# A nanobody against a snail methyltransferase-domain protein

The target, a methyltransferase type 11 domain-containing protein from Biomphalaria glabrata: MAKHYAEYRPGYPPDIFDTIMSYHNEVKSNSHDLAVDVCCGAGQSTLPLIKLFSQVVGVDVSEDQIQNLPKDVPNLTSFVGLAEDLSMIESGTVDLVTIATGLHWVNVEKCLQEVKRVLKPGGTFAAYTWTMDQFDDPKVVSIFKEYYSSRILIALEKY

The starting nanobody: EVQLAESGGGLVEPGGSLRLSCAASGRTFSVLTMGWGRQAPGKQRELVATITREGIAYYVDSVKGRFTISRDNAKNTVYLQMNSLKPEDTAVYYCNAFVKNSEGKFSFSWGQGTQVTVSS

A model of the two together, with the target as the first chain:
Amino acid sequence: MAKHYAEYRPGYPPDIFDTIMSYHNEVKSNSHDLAVDVCCGAGQSTLPLIKLFSQVVGVDVSEDQIQNLPKDVPNLTSFVGLAEDLSMIESGTVDLVTIATGLHWVNVEKCLQEVKRVLKPGGTFAAYTWTMDQFDDPKVVSIFKEYYSSRILIALEKY
Amino acid sequence: EVQLAESGGGLVEPGGSLRLSCAASGRTFSVLTMGWGRQAPGKQRELVATITREGIAYYVDSVKGRFTISRDNAKNTVYLQMNSLKPEDTAVYYCNAFVKNSEGKFSFSWGQGTQVTVSS
Repeated sequence: MAKHYAEYRPGYPPDIFDTIMSYHNEVKSNSHDLAVDVCCGAGQSTLPLIKLFSQVVGVDVSEDQIQNLPKDVPNLTSFVGLAEDLSMIESGTVDLVTIATGLHWVNVEKCLQEVKRVLKPGGTFAAYTWTMDQFDDPKVVSIFKEYYSSRILIALEKY
Repeated sequence: EVQLAESGGGLVEPGGSLRLSCAASGRTFSVLTMGWGRQAPGKQRELVATITREGIAYYVDSVKGRFTISRDNAKNTVYLQMNSLKPEDTAVYYCNAFVKNSEGKFSFSWGQGTQVTVSS
């Protein structure tokens, strides 16, 4: 099991999806068939996957967030649900599971059990977060914006 | 389990046309989306087109205006009409489907593929 953390200096964001896909593609048998974006929100992390995978599933506990997802994307299917309960997904069928900015609100052990269950052997789990989005004080942001605006943390695992 | 069977591939000259079809069969299931992907020699399989039960279609840029996806929901069959074919379209074309099985679980499946060769 390998964990990868990517952190960039302030001022330029890392290319999260290039990093994720490079890691995913290190296993030659890994395909680009089905991705599941857990805690997908309004789709900021979900929509880039639409161009990379043949089918994408988005899951979020917030019905309001799910309703803000685009309705006219044929290869996107969404569910209102918990990160800890991916029972709508057949075991061993998913190539990539992502979770963006939601991991600290979930039961991590139960979530990872479901991630392990749905992933194909050799499939990829990626968790990442934008730390600068947590700064909303204008005075703090103006002073340190250059140092924090592009800082992203990512964790990558194979299952 | 869902079985996907493609047909309609072949050899065609540049500018020509082909129509692919793919039927989904097997025990009771609900087909949400059907689509097509292709794999050229030495390249990864890429999405070509996807269509919902309601007929909403998506196409990758390289085929827009030349390819048309359609489906017959009663037959669980998807079609790809390919016009103005180019040598770059040469690939094995695979049918795909996102299905809900009798246990209420979703999965994604590919067919076996049909060869399309565009050559003068």

The site spans target strands bearing Leu34, Gln55, Val57, Thr77 and Phe79, and loops bearing Asp33, Ser54, Pro74, Asn75, Met88 and Glu90. The nanobody binder meets it mainly through its CDR2 and CDR3 loops. Numbering runs sequentially along each chain, following no antibody scheme.

All structures and binding effects here are computed, and only experiments could confirm them. Each step makes one or more swaps in the incumbent, the best binder so far.

## Around the target's Glu90, strands and Pro74

What does threonine do in place of the binder's Ser107, which rests against the target's Glu90?

Predicted binding is improved, and this design becomes the incumbent. Thr107 keeps the contact and adds a hydrogen bond to Glu90, perhaps because branching steadies its hydroxyl. The binder's Gln44 also gains hydrogen bonds to the target's Asn25 and Val27 backbone, which may contribute.

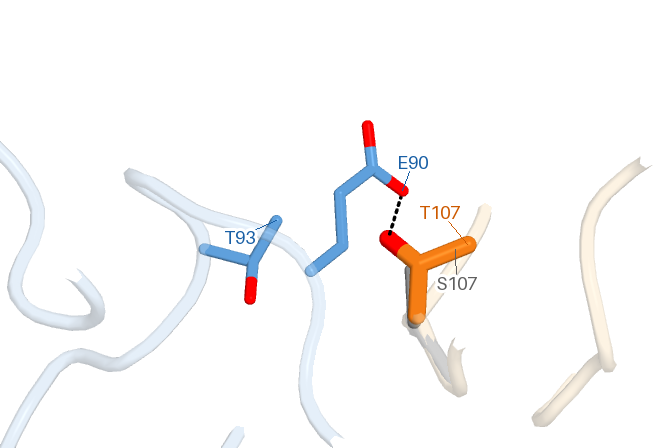
Threonine (orange) in place of Ser107 (gray), with the target's Glu90 and Thr93 (blue). Each close-up shows one of several predicted models, with close polar atoms joined by dashes; the text goes by what most predictions agree on, which may be fewer bonds.

How does the binder fare with valine in place of Ile56, which touches the target's Pro74, and histidine in place of Phe98, which lies on the target's Gln55 and Thr77?

The calculation strongly disfavors the pair and finds no reliable binding arrangement. Smaller, more polar histidine may cover the strands poorly, but the two swaps cannot be separated.

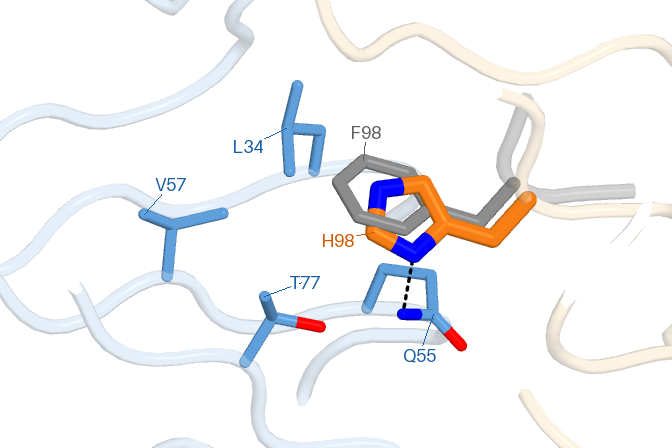
Histidine in place of Phe98, with the target's Leu34, Gln55, Val57 and Thr77.

What follows from leucine in place of the binder's Thr50, which sits against the target's Pro74 and Asn75?

This design is expected to be a weaker binder. Leu50 keeps only Asn75, and the binder's Thr33 and Gln44 lose hydrogen bonds to the target's Gln55 and Asn25, respectively. A larger, nonpolar side chain probably fits this spot poorly.

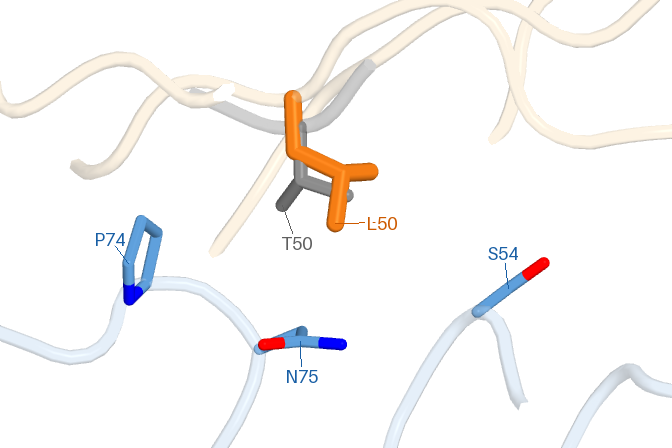
Leucine in place of Thr50, with the target's Ser54, Pro74 and Asn75.

And tryptophan in place of the binder's Phe98, over the target's Gln55 and Thr77?

Predicted binding is essentially unchanged, so the incumbent stays. The larger ring also reaches the target's Leu34 and Val57 and hydrogen-bonds to Thr77. The binder's Thr33 and Gln44 lose the same bonds as in the previous step, possibly offsetting that gain.

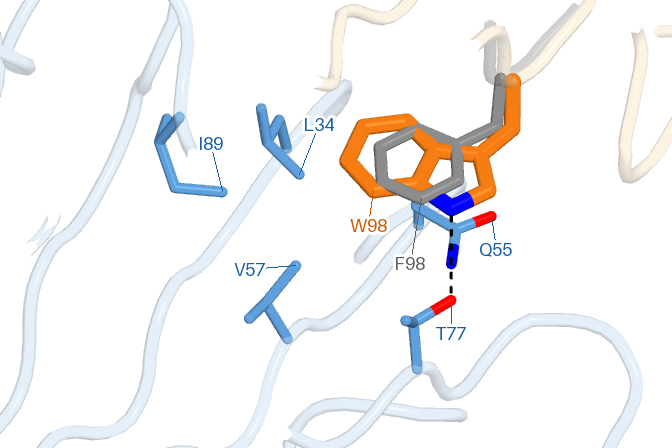
Tryptophan in place of Phe98, with the target's Leu34, Gln55, Val57 and Thr77.

## CDR3 along the target's Met88 loop

What if tryptophan in place of Phe98 comes with serine in place of Thr52 and tyrosine in place of Phe106? The binder's Thr52 touches the target's Pro74, while Phe106 lies on the target's Phe79 and Met88 and pairs its backbone with those of Met88 and Glu90.

The combination is predicted to be advantageous, and all three swaps carry forward. Ser52 and Tyr106 keep the old contacts, Trp98 again spreads across the strands, and the binder's Thr33 trades its bond with Gln55 for one with the Pro74 backbone. Tryptophan alone made little difference, so the gain apparently needs at least one companion swap.

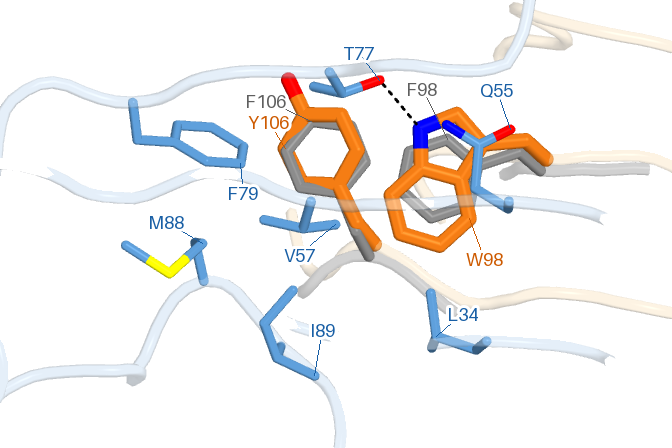
Tryptophan in place of Phe98 and tyrosine in place of Phe106, with the target's Val57, Thr77, Phe79 and Met88.

Consider glycine in place of Ala57, lysine in place of Tyr58 and arginine in place of Tyr106. The binder's Ala57 grazes the target's Pro74, Tyr58 contacts the target's Lys51 and Pro74, and Tyr106 covers Phe79 and Met88. What happens?

Predicted binding is greatly reduced. Arg106 preserves the contacts and backbone pairing, but Gly57 makes no lasting contact and Lys58 keeps only Pro74. Glycine may loosen CDR2, and lysine may be repelled by the target's Lys51, though neither effect is isolated.

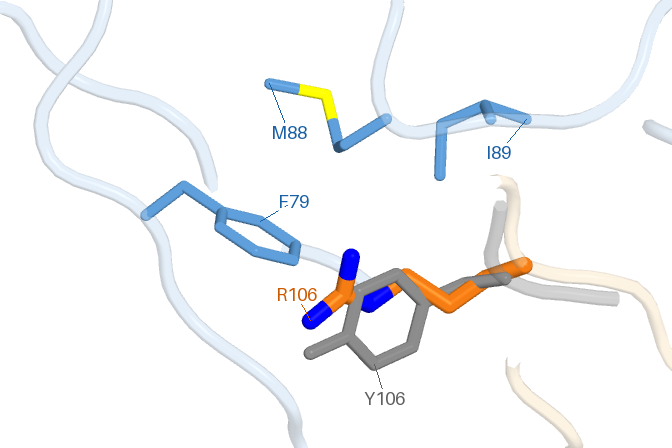
Arginine in place of Tyr106, with the target's Phe79, Met88 and Ile89.

What about histidine in place of the binder's Tyr106, on the target's Phe79 and Met88, with arginine in place of Thr107, beside the target's Glu90?

The result is expected to be a stronger binder and becomes the incumbent. His106 stops packing on Met88 but adds a hydrogen bond to its backbone, keeping Phe79 and the backbone pairing. Arg107 forms a salt bridge with Glu90. Either new bond could explain the gain, which comes although the binder's Arg45 loses a salt bridge to the target's Asp33.

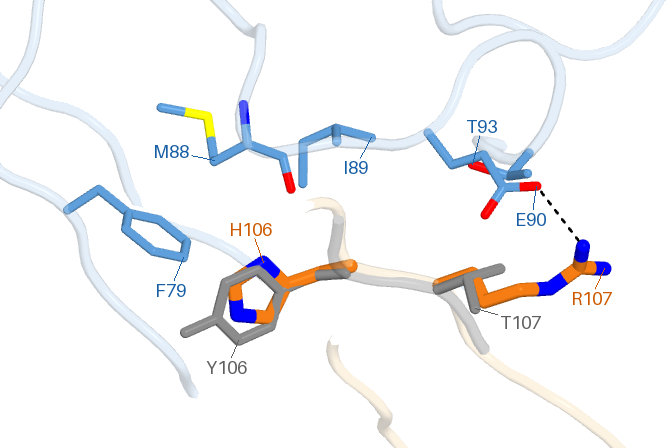
Histidine in place of Tyr106 and arginine in place of Thr107, with the target's Phe79, Met88 and Glu90.

How does the calculation treat tyrosine in place of Thr50, methionine in place of His106 and tyrosine in place of Phe108? In the incumbent, these respectively touch the target's Pro74 and Asn75; Phe79 and the Met88 loop; and Asp33, Ser54 and Gln55.

It disfavors them heavily. Both tyrosines hydrogen-bond to the target's Ser54, and Met106 packs on Thr77, Phe79 and Met88. However, Tyr50 leaves Pro74 and Asn75, histidine's extra bond disappears, and the binder's Trp98 stops packing on Thr77. Bulk at position 50 is a plausible cause, given the leucine result.

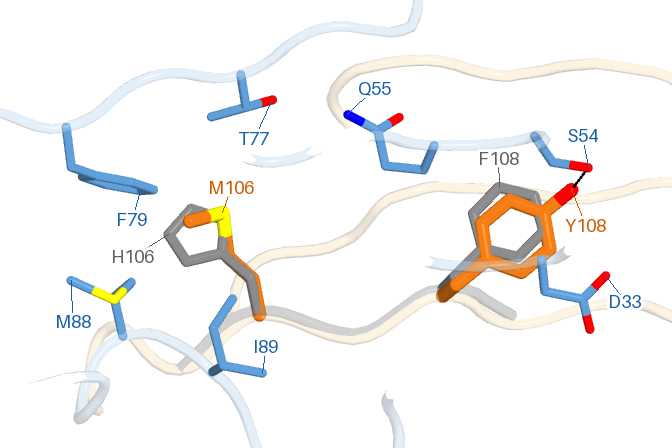
Methionine in place of His106 and tyrosine in place of Phe108, with the target's Ser54, Gln55, Phe79 and Met88.

What comes of asparagine in place of Ser52, arginine in place of Lys105 and lysine in place of Arg107? The binder's Ser52 touches the target's Pro74, and both basic residues touch the target's Glu90. Lys105 also hydrogen-bonds to the target's Ser87 backbone, near the like-charged Arg117.

The set is predicted to be tolerated, without displacing the incumbent. Asn52 keeps Pro74, and both new basic residues still lie against Glu90. The salt bridge and the Ser87 bond vanish, but so does the close approach to Arg117, so the changes may balance.

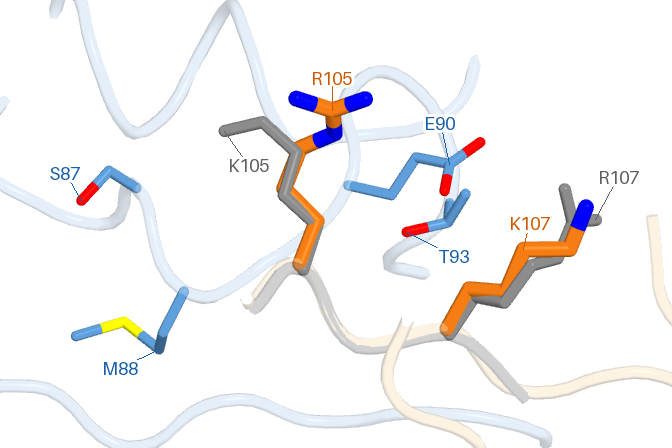
Arginine in place of Lys105 and lysine in place of Arg107, with the target's Ser87, Met88 and Glu90.

Take phenylalanine in place of Tyr58, phenylalanine in place of Arg107 and tyrosine in place of Phe108. The old binder residues meet the target at Pro74, at Glu90, and at Asp33, Ser54 and Gln55, respectively. How does this design compare?

It is expected to be a much weaker binder. Phe58 adds contact with the target's Lys51, and Tyr108 again bonds to Ser54, but Phe107 cannot form a salt bridge. The binder's Trp98 stops packing on Thr77, and its Trp110 loses a hydrogen bond to Asp33. A nonpolar ring beside Glu90 and crowding from the added hydroxyl are both possible causes.

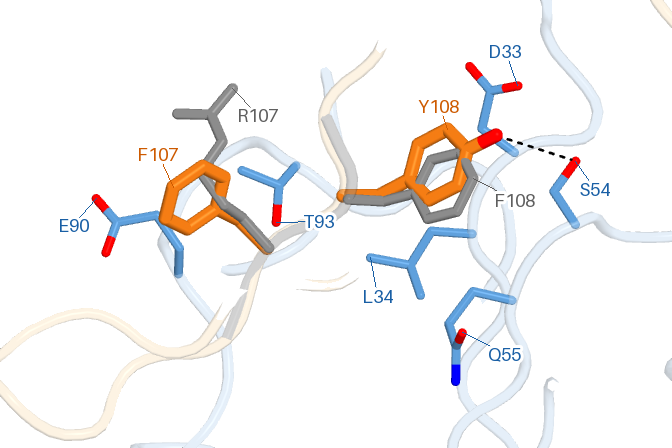
Phenylalanine in place of Arg107 and tyrosine in place of Phe108, with the target's Asp33, Ser54, Gln55 and Glu90.

## CDR2 and the CDR3 rim

What is the effect of arginine in place of Ile56, arginine in place of Lys105 and isoleucine in place of Phe108? The binder's Ile56 now touches the target's Asp72, Lys105 meets Ser87 and Glu90, and Phe108 covers Asp33, Ser54 and Gln55.

Predicted binding is about the same, and the incumbent holds. Arg56 forms a salt bridge with Asp72, Arg105 keeps lysine's contacts, and Ile108 loses Gln55. The binder's Arg45 regains its bridge to Asp33, so gains may mask a loss.

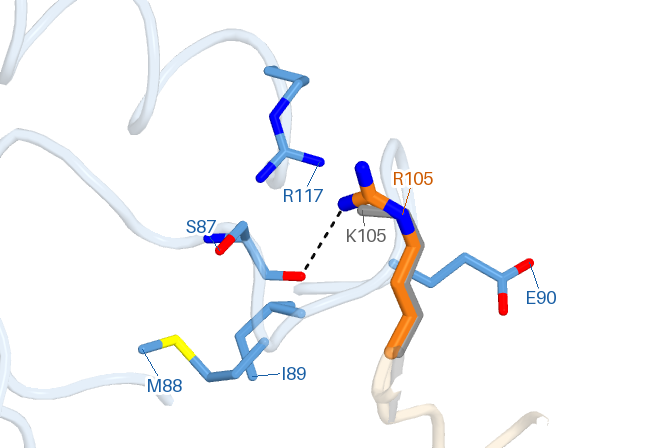
Arginine in place of Lys105, with the target's Ser87, Glu90 and Arg117.

On its own, what does arginine do in place of the binder's Lys105, beside the target's Ser87, Glu90 and Arg117?

The calculation has no real preference, leaving lysine in the incumbent. Arg105 keeps Glu90 while losing both the Ser87 bond and the proximity to Arg117. Either long, basic side chain seems to serve.

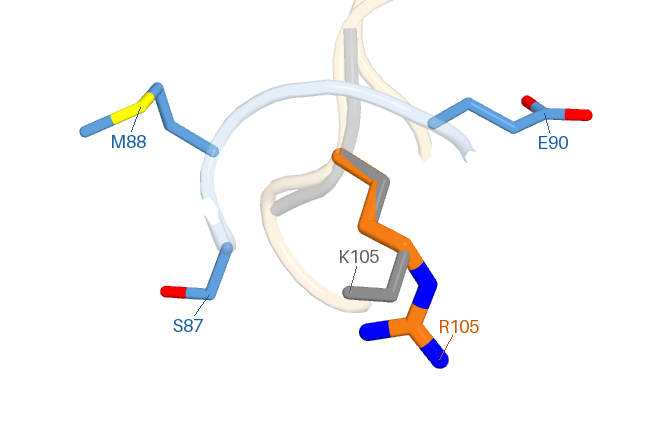
Arginine in place of Lys105, with the target's Ser87, Met88 and Glu90.

And phenylalanine alone in place of the binder's Tyr58, which rests on the target's Pro74?

The swap is expected neither to help nor to hurt, and is not kept. Phe58 still lies on Pro74, suggesting that the hydroxyl is dispensable. The large drop when this swap had company therefore probably involved positions 107 or 108.

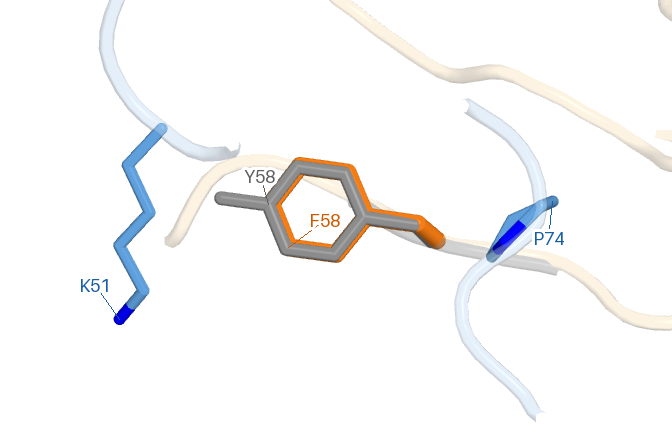
Phenylalanine in place of Tyr58, with the target's Lys51 and Pro74.

How do arginine in place of the binder's Ile56, next to the target's Asp72, and glutamine in place of Arg107, bridged to the target's Glu90, work together?

They are expected to hurt. Both keep touching their partners, but neither forms a salt bridge. The binder's Asn101 gains a hydrogen bond to Glu90, while its Glu103 comes close to that same negative charge. Since Arg56 appeared in a tolerated design, losing the positive charge at 107 is the likelier cause.

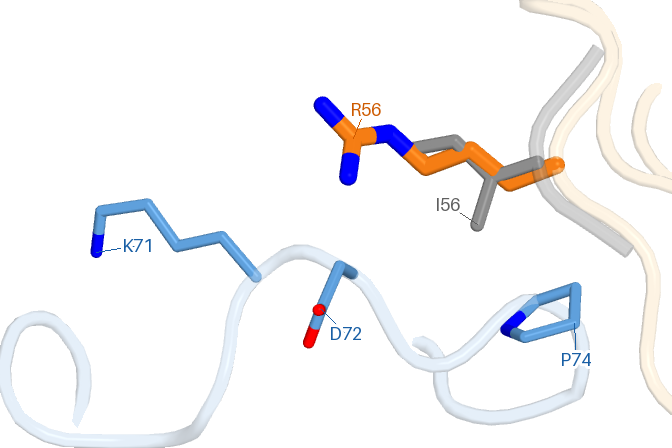
Arginine in place of Ile56, with the target's Lys71, Asp72 and Pro74.

What does serine do in place of the binder's Thr50, against the target's Pro74 and Asn75?

It is predicted to be tolerated, and the incumbent remains. Ser50 keeps Pro74 and loses Asn75, while the binder's Thr33 packs on Pro74. Together with the leucine and tyrosine results, this suggests a place for small, polar side chains.

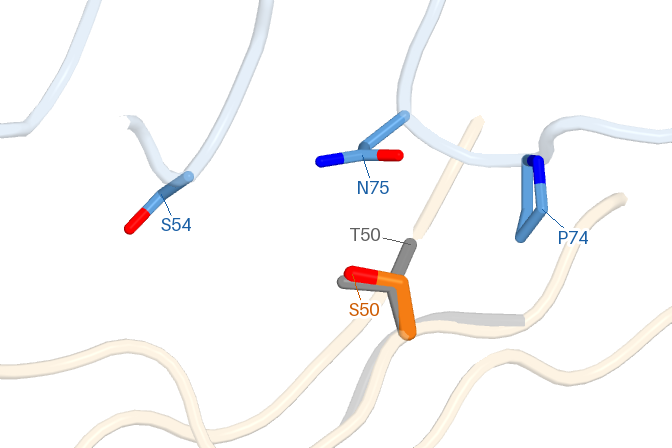
Serine in place of Thr50, with the target's Ser54, Pro74 and Asn75.

## The target's strand surface

What happens with glutamate in place of the binder's Trp98, which covers the target's Leu34, Gln55, Val57 and Thr77?

The swap is predicted to be severely damaging, and no convincing complex emerges. It removes a broad ring and probably forces a charge against an uncharged, partly hydrophobic surface.

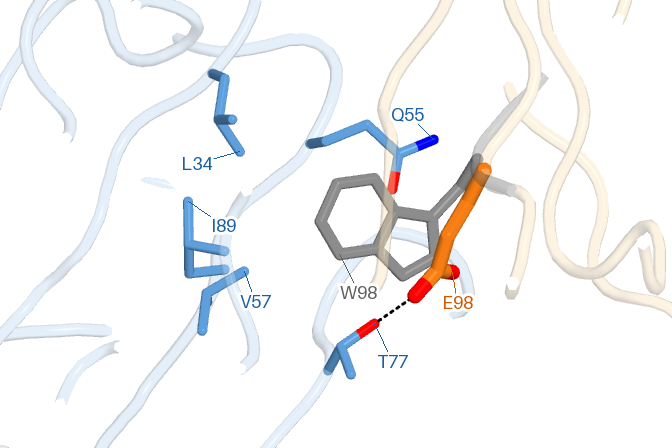
Glutamate in place of Trp98, with the target's Leu34, Gln55, Val57 and Thr77.

What about phenylalanine in place of Trp98 on that surface, with tyrosine in place of Ile51 and serine in place of Gly104? The binder's Ile51 and Gly104 only brush the target's Pro74 and Met88, respectively.

Predicted binding is sharply reduced. Phe98 loses Leu34 and the hydrogen bond to Thr77, while Tyr51 and Ser104 remain marginal to the interface. Phenylalanine matched tryptophan earlier, so these contacts hardly explain the drop. The other swaps may disturb the binder's loop shapes.

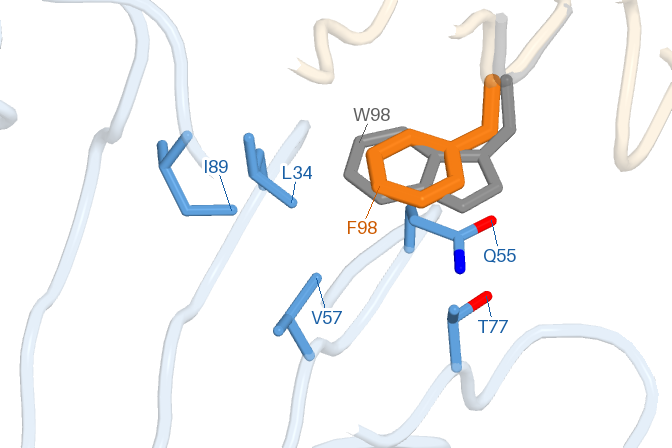
Phenylalanine in place of Trp98, with the target's Leu34, Gln55, Val57 and Thr77.

## What this target wants

The best design overall is the incumbent, with Ser52, Trp98, His106 and Arg107. It has a confidently modelled interface and is predicted to bind far better than the start.

Its sequence: EVQLAESGGGLVEPGGSLRLSCAASGRTFSVLTMGWGRQAPGKQRELVATISREGIAYYVDSVKGRFTISRDNAKNTVYLQMNSLKPEDTAVYYCNAWVKNSEGKHRFSWGQGTQVTVSS

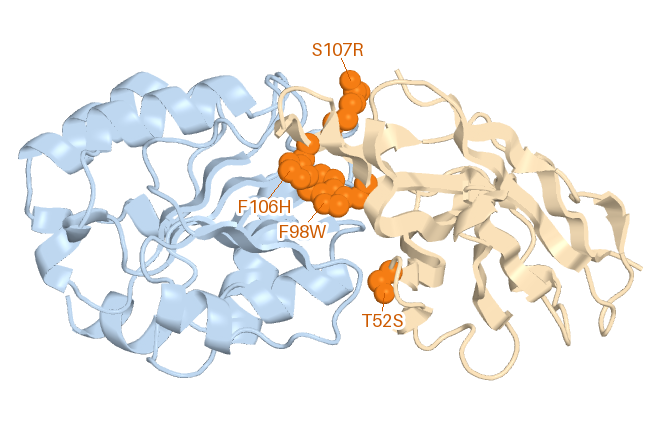
The whole final complex, with the target pale blue, the binder pale orange and side chains that differ from the start as orange spheres.

The predictions favor a large aromatic residue at binder position 98, over the target's strands. Position 106 pairs its backbone with the target's Met88 and Glu90 in every variant, and the improved designs put a ring there against Phe79. At 107, a positive side chain beside Glu90 appears preferable, although it was never tested alone. Phe108 and Trp110 cover the target's Asp33 region.

Near the target's Pro74, the predictions favor threonine or serine at binder position 50 and accept either tyrosine or phenylalanine at 58. Lysine and arginine both suit 105.

They argue against an acid at 98 and bulk at 50. Histidine at 98, tyrosine at 108, and glutamine or phenylalanine at 107 also warrant caution, though these appear only alongside other swaps.